Minibinder design against a bacterial AMP-binding enzyme C-terminal domain-containing protein

Target sequence: MKSFKRTGGENIYPAELEELLVGVPGLAEAVVIGRPDNTWGEVPLVVAVRQAESSTTDEDVLAVFVDRVARFKRPKAVTWVGALPRTAMGKVQKHVLRDDLA

Starting binder sequence: SEEELERKIFLKKFKDYLKKLEGMSVSELKKVRKSPKFKNMIKEYMKLYEGEPGDKEFDEIYDMVEKFKDKVDNQ

Backbone model:
């Protein structure tokens, strides 16, 4: 399981956050990546693909985490993409997302 | 417990520190954010926060820090 660090060395595990996004209306798929932050080290960012004709908002997605994870684990923002970059074997290339969305 | 008491003491100290920052200019806040004292308090805050979701005191302090970040970053 891959993780990212925040200031003070404590981990945030994207898989924990990604599990809460399973079955959220309007999301075709989503992953969580770390975004650099000058105070916190890294903060979670949701990168999501919208289901066709969905009107799901950033706020709808972010609300999923309220009272479900500690405040510092709650994603800072949602970024919508047309598709998640994948290897030929189907694995999401999070490093591509981090490079493109930094 | 002793750990819980130490946590509460630190959280009060950090909250009081953050309140003192409310009157500072953007220029002063930029210096504070780079200071060892601020960085160490952030590290200690994050180290202590291993608790359950919905801890209102931790949430409040996180939001206070975010408010000051917004003031500095949106300049």
């Amino acid at each position: 399981m891959k993780s990212f660090k925040r200031t003070g060395g404590e981990n945030i595990y994207p898989a924990e956050l990604e599990e809460l996004l399973v079955g959220v209306p309007g999301l075709a798929e989503a992953v969580v990546i770390g975004r650099p932050d000058n105070t916190w080290g890294e903060v979670p960012l949701v990168v999501a693909v919208r289901q066709a004709e969905s009107s799901t908002t950033d706020e709808d997605v972010l609300a999923v985490f309220v009272d479900r994870v500690a405040r510092f684990k709650r994603p800072k923002a949602v970024t919508w993409v047309g598709a998640l970059p994948r290897t030929a074997m189907g694995k999401v290339q999070k490093h591509v997302l981090r490079d493109d969305l930094a | 417990s002793e750990e819980e008491l130490e946590r509460k003491i630190f959280l009060k100290k950090f909250k009081d520190y953050l309140k003192k920052l409310e009157g500072m200019s953007v220029s002063e806040l930029k210096k504070v954010r780079k200071s060892p004292k601020f960085k160490n308090m952030i590290k200690e805050y994050m180290k202590l926060y291993e608790g359950e979701p919905g801890d209102k005191e931790f949430d409040e302090i996180y939001d206070m820090v975010e408010k000051f970040k917004d003031k500095v970053d949106n300049q």

All structures and binding effects described here were predicted by computation, not measured in a laboratory.

1. Relative to the starting binder, R33Q/D59E was predicted to favor complex formation, and it became the working design. Q33 kept the arginine's contact with target N38 and added a hydrogen bond to target T39, while E59 lay against target R71 as D59 had. Binder E50 also traded a repulsive approach to target E10 for a salt bridge with target K73. Either replacement could have supplied the gain.

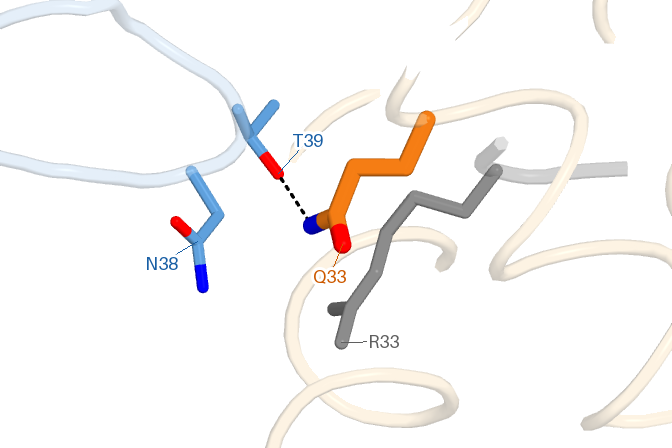
R33Q near target N38 and T39, with the old side chain gray, the new one orange and target residues blue. In every panel, a dashed line is a polar contact in that particular model; a bond that most other predictions lack is treated as absent in the text.

2. Once Q33K/E59A/E66S was introduced, the predicted interaction weakened sharply, and the set was dropped. No reliable bound arrangement emerged. The replacements may have cost the hydrogen bond from Q33 to target T39, and the bonds from E66 to target W40 and K76.

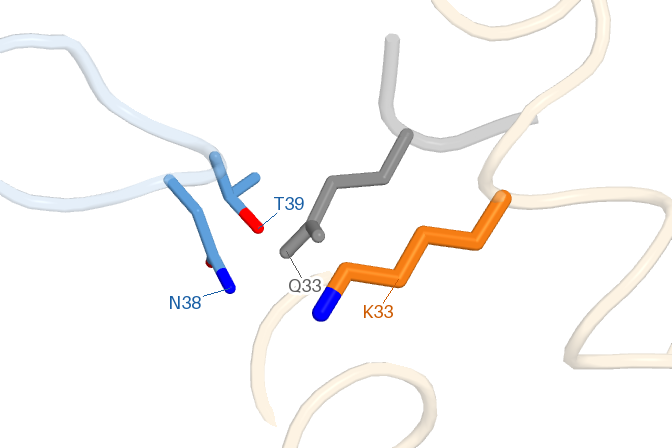
Q33K with target N38 and T39.

3. The V65T/E66D/F68M variant was computed to bind about as tightly as the working design and was not kept. In helix 4, T65 still touched target W40, while M68 gave up a marginal contact with target T39. D66 preserved the hydrogen bond to target W40 and the salt bridge to target K76. It also paired with target R71, perhaps offsetting contacts lost by binder Q33 and E50.

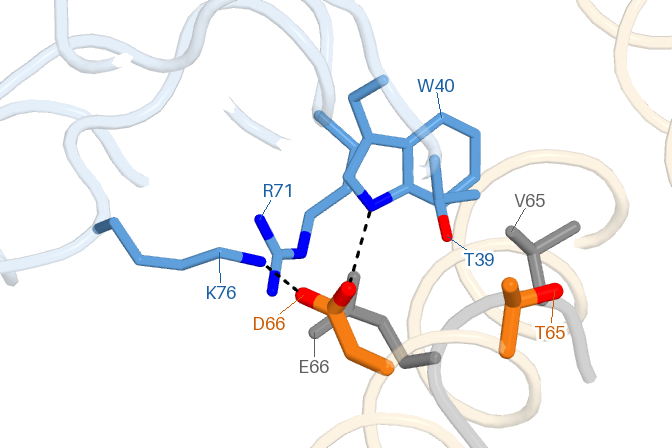
V65T/E66D with target T39, W40, R71 and K76.

4. M46F/P53L/D63Q seemed to disfavor complex formation in the prediction and was discarded. F46 stayed against target W40 and F72 but exchanged target N11 for E10, and L53 still met target V69. Neutral Q63 lost the salt bridge to target R71. The hydrogen bond from binder Y49 to that arginine's backbone also disappeared, as did the pairing of binder E50 with target K73, leaving no single culprit.

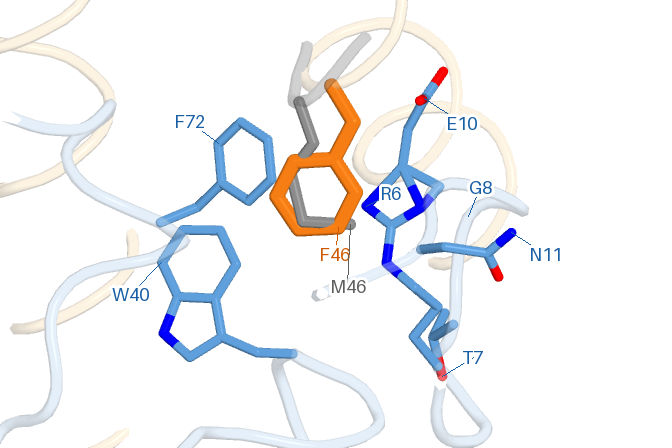
M46F with target residues including E10, N11, W40 and F72.

5. With P53A, the modelled interaction persisted at about the same strength, so proline stayed. This loop position shifted from target V69 to D67. Binder Y49 and E50 again lost their bonds to target R71 and K73, suggesting that those losses alone did not explain step 4.

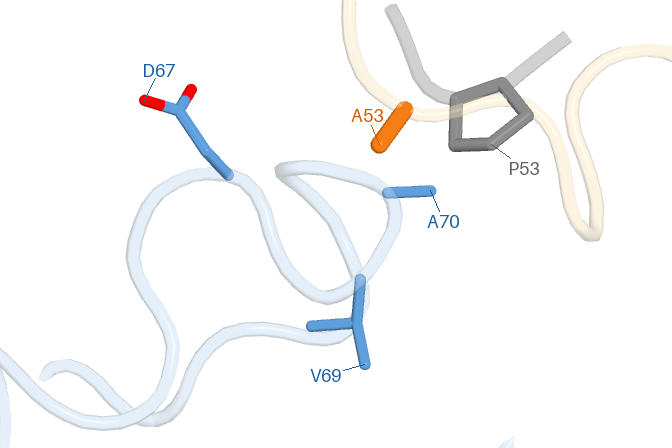
P53A beside target D67, V69 and A70.

6. The D63F variant was expected to bind about as tightly as the working design and was set aside. Phenylalanine rested against target R71 in place of the aspartate's salt bridge. Binder E59 formed a bridge to that arginine instead, which may have made the charge at position 63 dispensable.

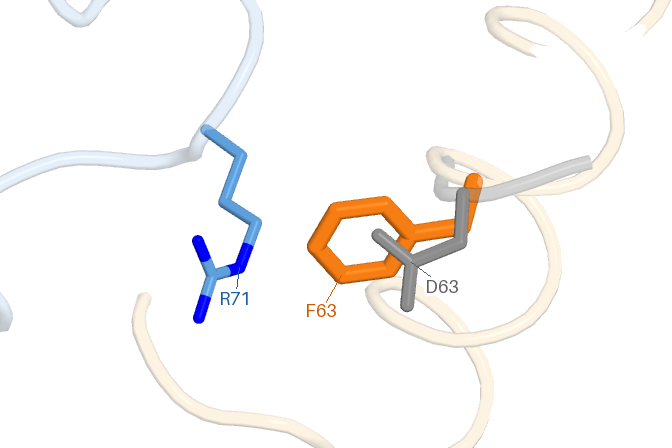
D63F beside target R71.

7. Against the working design, Y62F/E66D/K69H was predicted to disfavor complex formation strongly and was rejected. F62 kept its ring contacts but lacked the hydroxyl that had bonded to target K76. D66 still paired with that lysine but, unlike in step 3, lost the hydrogen bond to target W40. H69 replaced a salt bridge to target D37 with a hydrogen bond. Together, these losses probably loosened helix 4's hold.

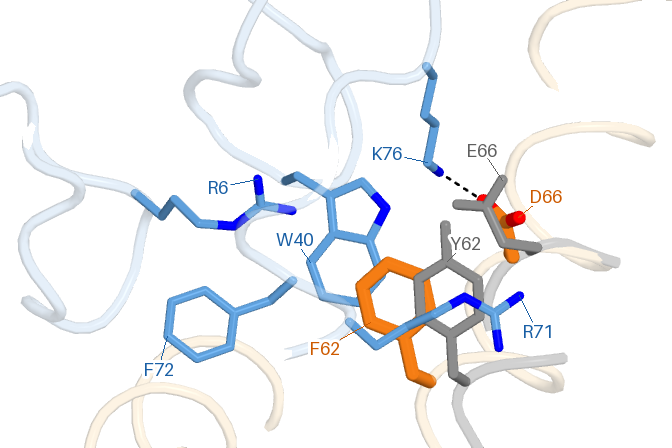
Y62F/E66D with target W40, R71, F72 and K76.

8. After Q33N/E59K, the computed interaction weakened greatly, and neither replacement was kept. The binder could not be placed with confidence, so any explanation is tentative. The shorter N33 may have fallen short of target T39, and K59 put a positive charge where the binder had faced target R71.

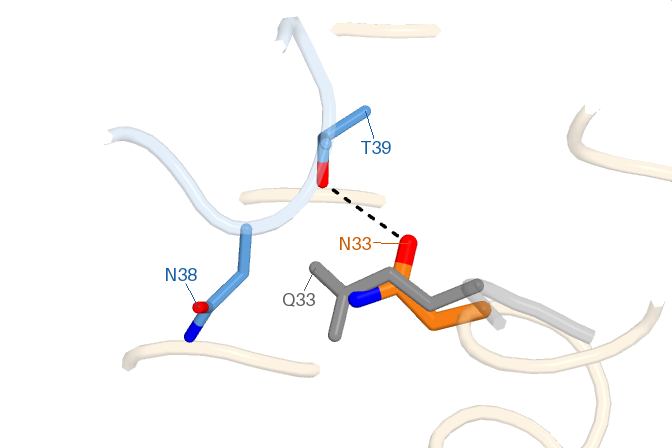
Q33N with target N38 and T39.

9. The E50W/V65Q/E66D variant was predicted to bind less tightly than the working design and was dropped. W50 surrendered the salt bridge to target K73 and found no lasting partner, while Q65 remained against target W40. D66 paired with target R71 and K76 but lost the hydrogen bond to the tryptophan, and binder Q33 left target N38 and T39. The missing bond to target W40 was one plausible reason this fared worse than step 3.

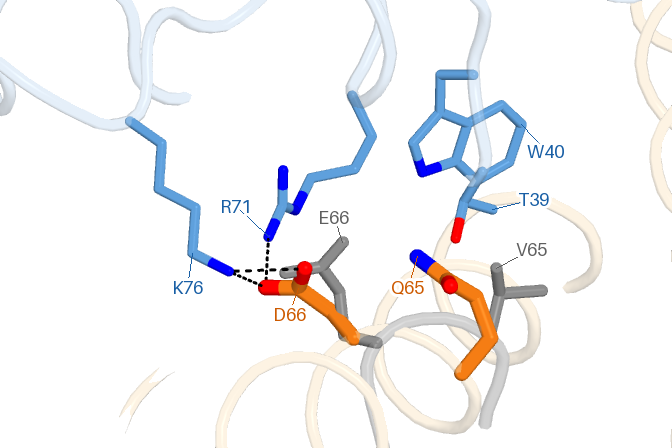
V65Q/E66D with target T39, W40, R71 and K76.

10. P53I appeared to favor complex formation in the model and joined the working design. Proline had touched target V69, whereas isoleucine reached target D67 as well. Binder E59 gained a salt bridge to target R71 as binder Y49 let go of it. A branched side chain may have covered this target loop better than proline or alanine; leucine had been tried only alongside other replacements.

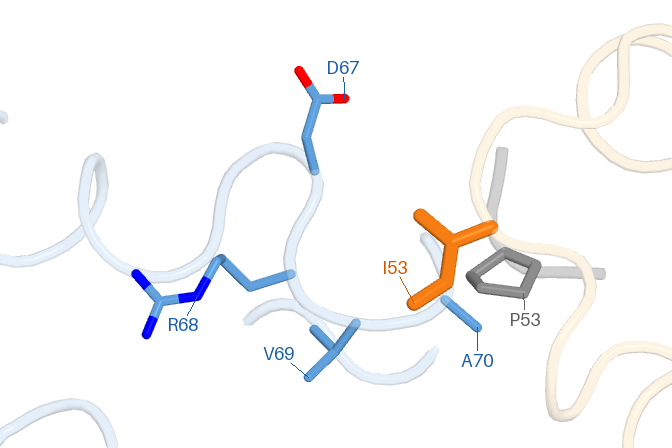
P53I beside target D67, R68, V69 and A70.

11. With K43R in place, the predicted interaction was essentially unaltered, and lysine was retained. This helix 3 position went from grazing target G8 to lying against target G8 and G9. Glycines offer no side chain to bury or pair with, which may be why the extra contact brought no clear benefit.

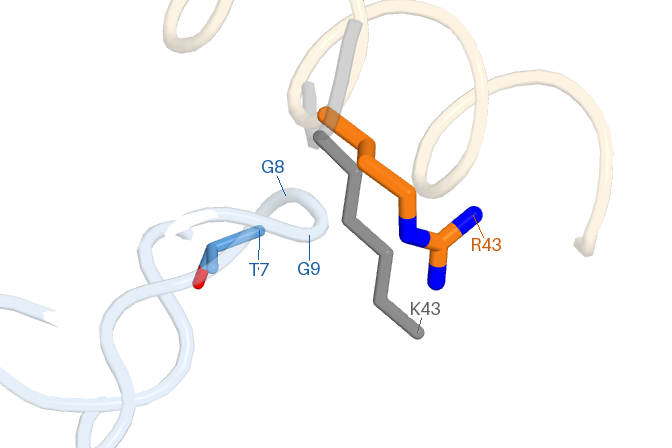
K43R near target T7, G8 and G9.

12. The Q33H variant was computed to bind less tightly than the working design, so glutamine stayed in helix 2. Histidine touched target N38 and hydrogen-bonded to target T39 just as glutamine had. The contacts did not explain the decline.

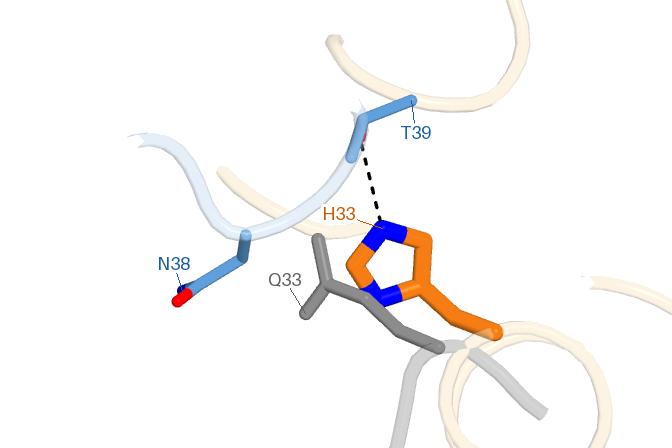
Q33H with target N38 and T39.

13. Relative to the working design, I42V/I53V/E59R was expected to disfavor complex formation and was not adopted. V42 still met target W40, and V53 kept its loop contacts and added target R68. R59, however, turned a salt bridge with target R71 into a close approach of positive charges. That repulsion was the likeliest cause and agreed with step 8, though neither step isolated it.

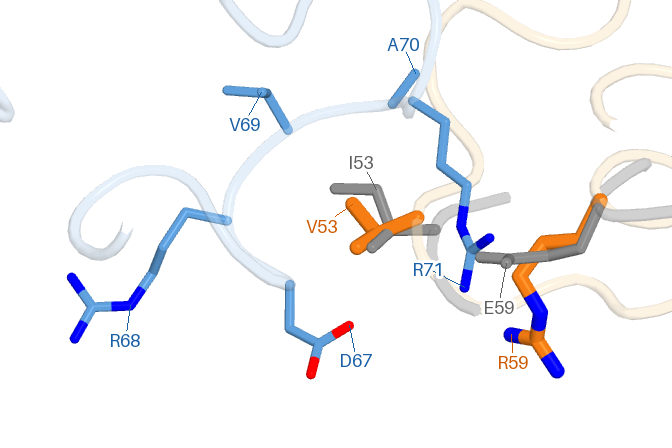
I53V/E59R with target D67, R68, V69 and R71.

14. Once K13R/M46K/G51K was introduced, the modelled interaction strengthened, and all three replacements were carried forward. K46 kept the methionine's contacts with target N11, W40 and F72 and added a hydrogen bond to the tryptophan's backbone. Lysine can lay its hydrocarbon stem against aromatic rings while its amine reaches a carbonyl. R13 and K51 made no persistent target contact, so M46K was the most plausible contributor, although it was not tested alone.

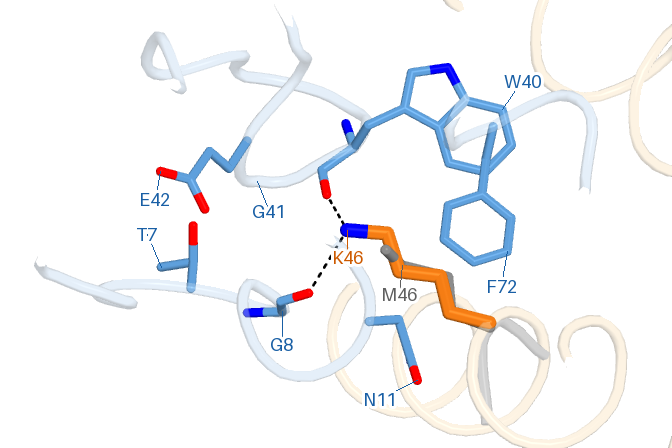
M46K with target residues including N11, W40 and F72.

15. The Y62F/V65A/E66K variant was predicted to bind far less tightly than the working design and was discarded. F62 again lost the hydrogen bond to target K76, while A65 still touched target W40. K66 gave up the glutamate's bonds to both residues and only brushed target R71. As in step 7, stripping polar partners from this patch seemed costly, and the charge reversal probably added to the penalty.

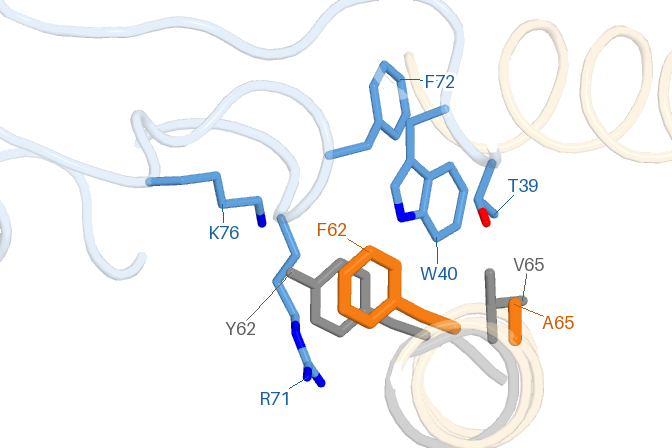
Y62F/V65A with target W40, R71, F72 and K76.

16. Y49D was computed to disfavor complex formation, leaving the working design unchanged. Aspartate kept the tyrosine's contacts with target A70 and F72 and hydrogen-bonded to the backbone of target R71 and F72. However, binder Y62 lost its bond to target K76, and binder D63 its salt bridge to target R71. Those losses, or the cost of taking a carboxylate out of water, may have outweighed the new bonds in this setting.

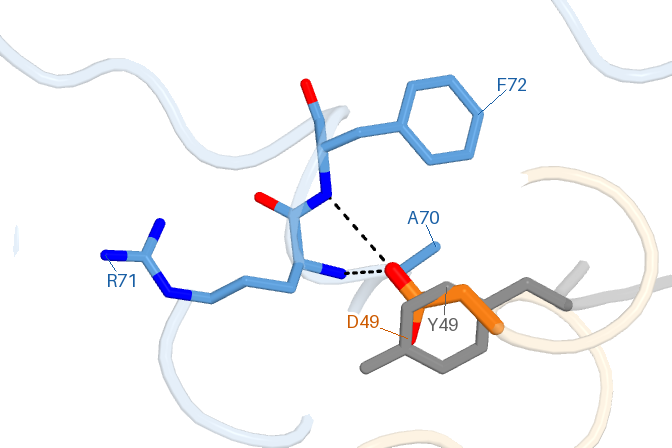
Y49D beside target A70, R71 and F72.

17. Once Y49D/E52N/F58V was introduced, the predicted interaction strengthened, and the set was kept. D49 made the same backbone hydrogen bonds as in step 16, with the same losses at binder Y62 and D63. Positions 52, in the loop, and 58, in helix 4, had no sustained target contact before or after. One or both replacements nevertheless reversed the outcome, perhaps by helping the binder accommodate D49; the contacts did not show how.

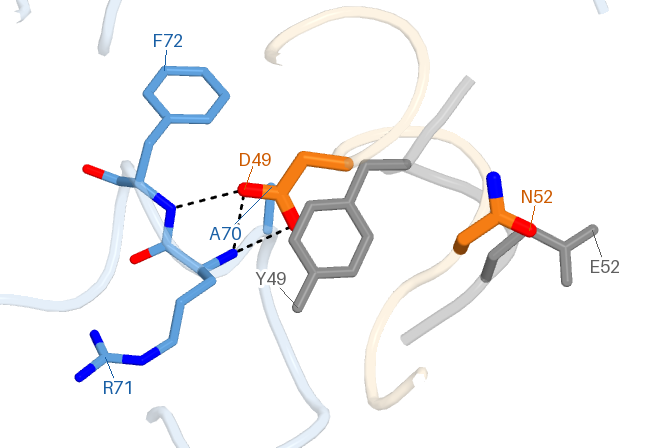
Y49D/E52N with target A70, R71 and F72.

Step 17 gave the best design overall, carrying K13R/R33Q/M46K/Y49D/G51K/E52N/P53I/F58V/D59E. It was predicted to bind far better than the starting binder, with a confidently modelled interface.

Final binder sequence: SEEELERKIFLKRFKDYLKKLEGMSVSELKKVQKSPKFKNMIKEYKKLDEKNIGDKEVEEIYDMVEKFKDKVDNQ

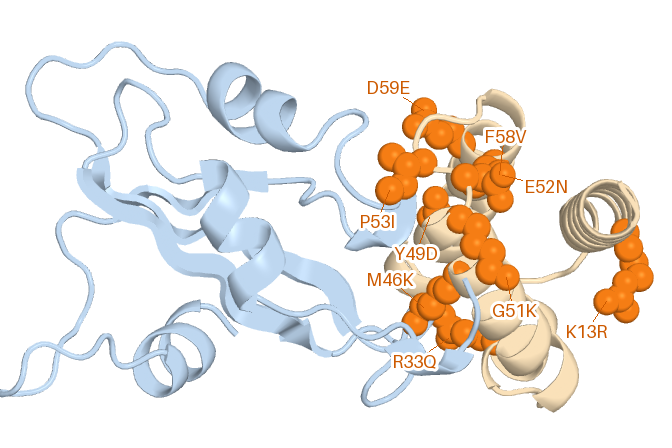
The final complex, with the target pale blue, the binder pale orange and side chains that differ from the start as orange spheres.

The predictions favored a binder that surrounded target W40 and F72 with aromatic and aliphatic surface. Binder I42, Y45, K46, Y62 and V65 met the tryptophan, and K46 also bonded to its backbone. An acid at binder position 66 worked best when it reached both target W40 and K76, and every variant seen to lose that hydrogen bond to the tryptophan fared worse. Around this core, the predictions favored glutamine at binder position 33 by target N38 and T39, isoleucine at 53 along target D67 to V69, and lysine at 69 opposite target D37. Acids at binder positions 50 and 59 suited the target's basic patch, finally pairing with its K73 and R74.

The predictions argued against positive charge at binder positions 59 and 66 and against Y62F, although each was tried only in combination. They also disfavored histidine at binder position 33, and supported Y49D only when E52N/F58V accompanied it.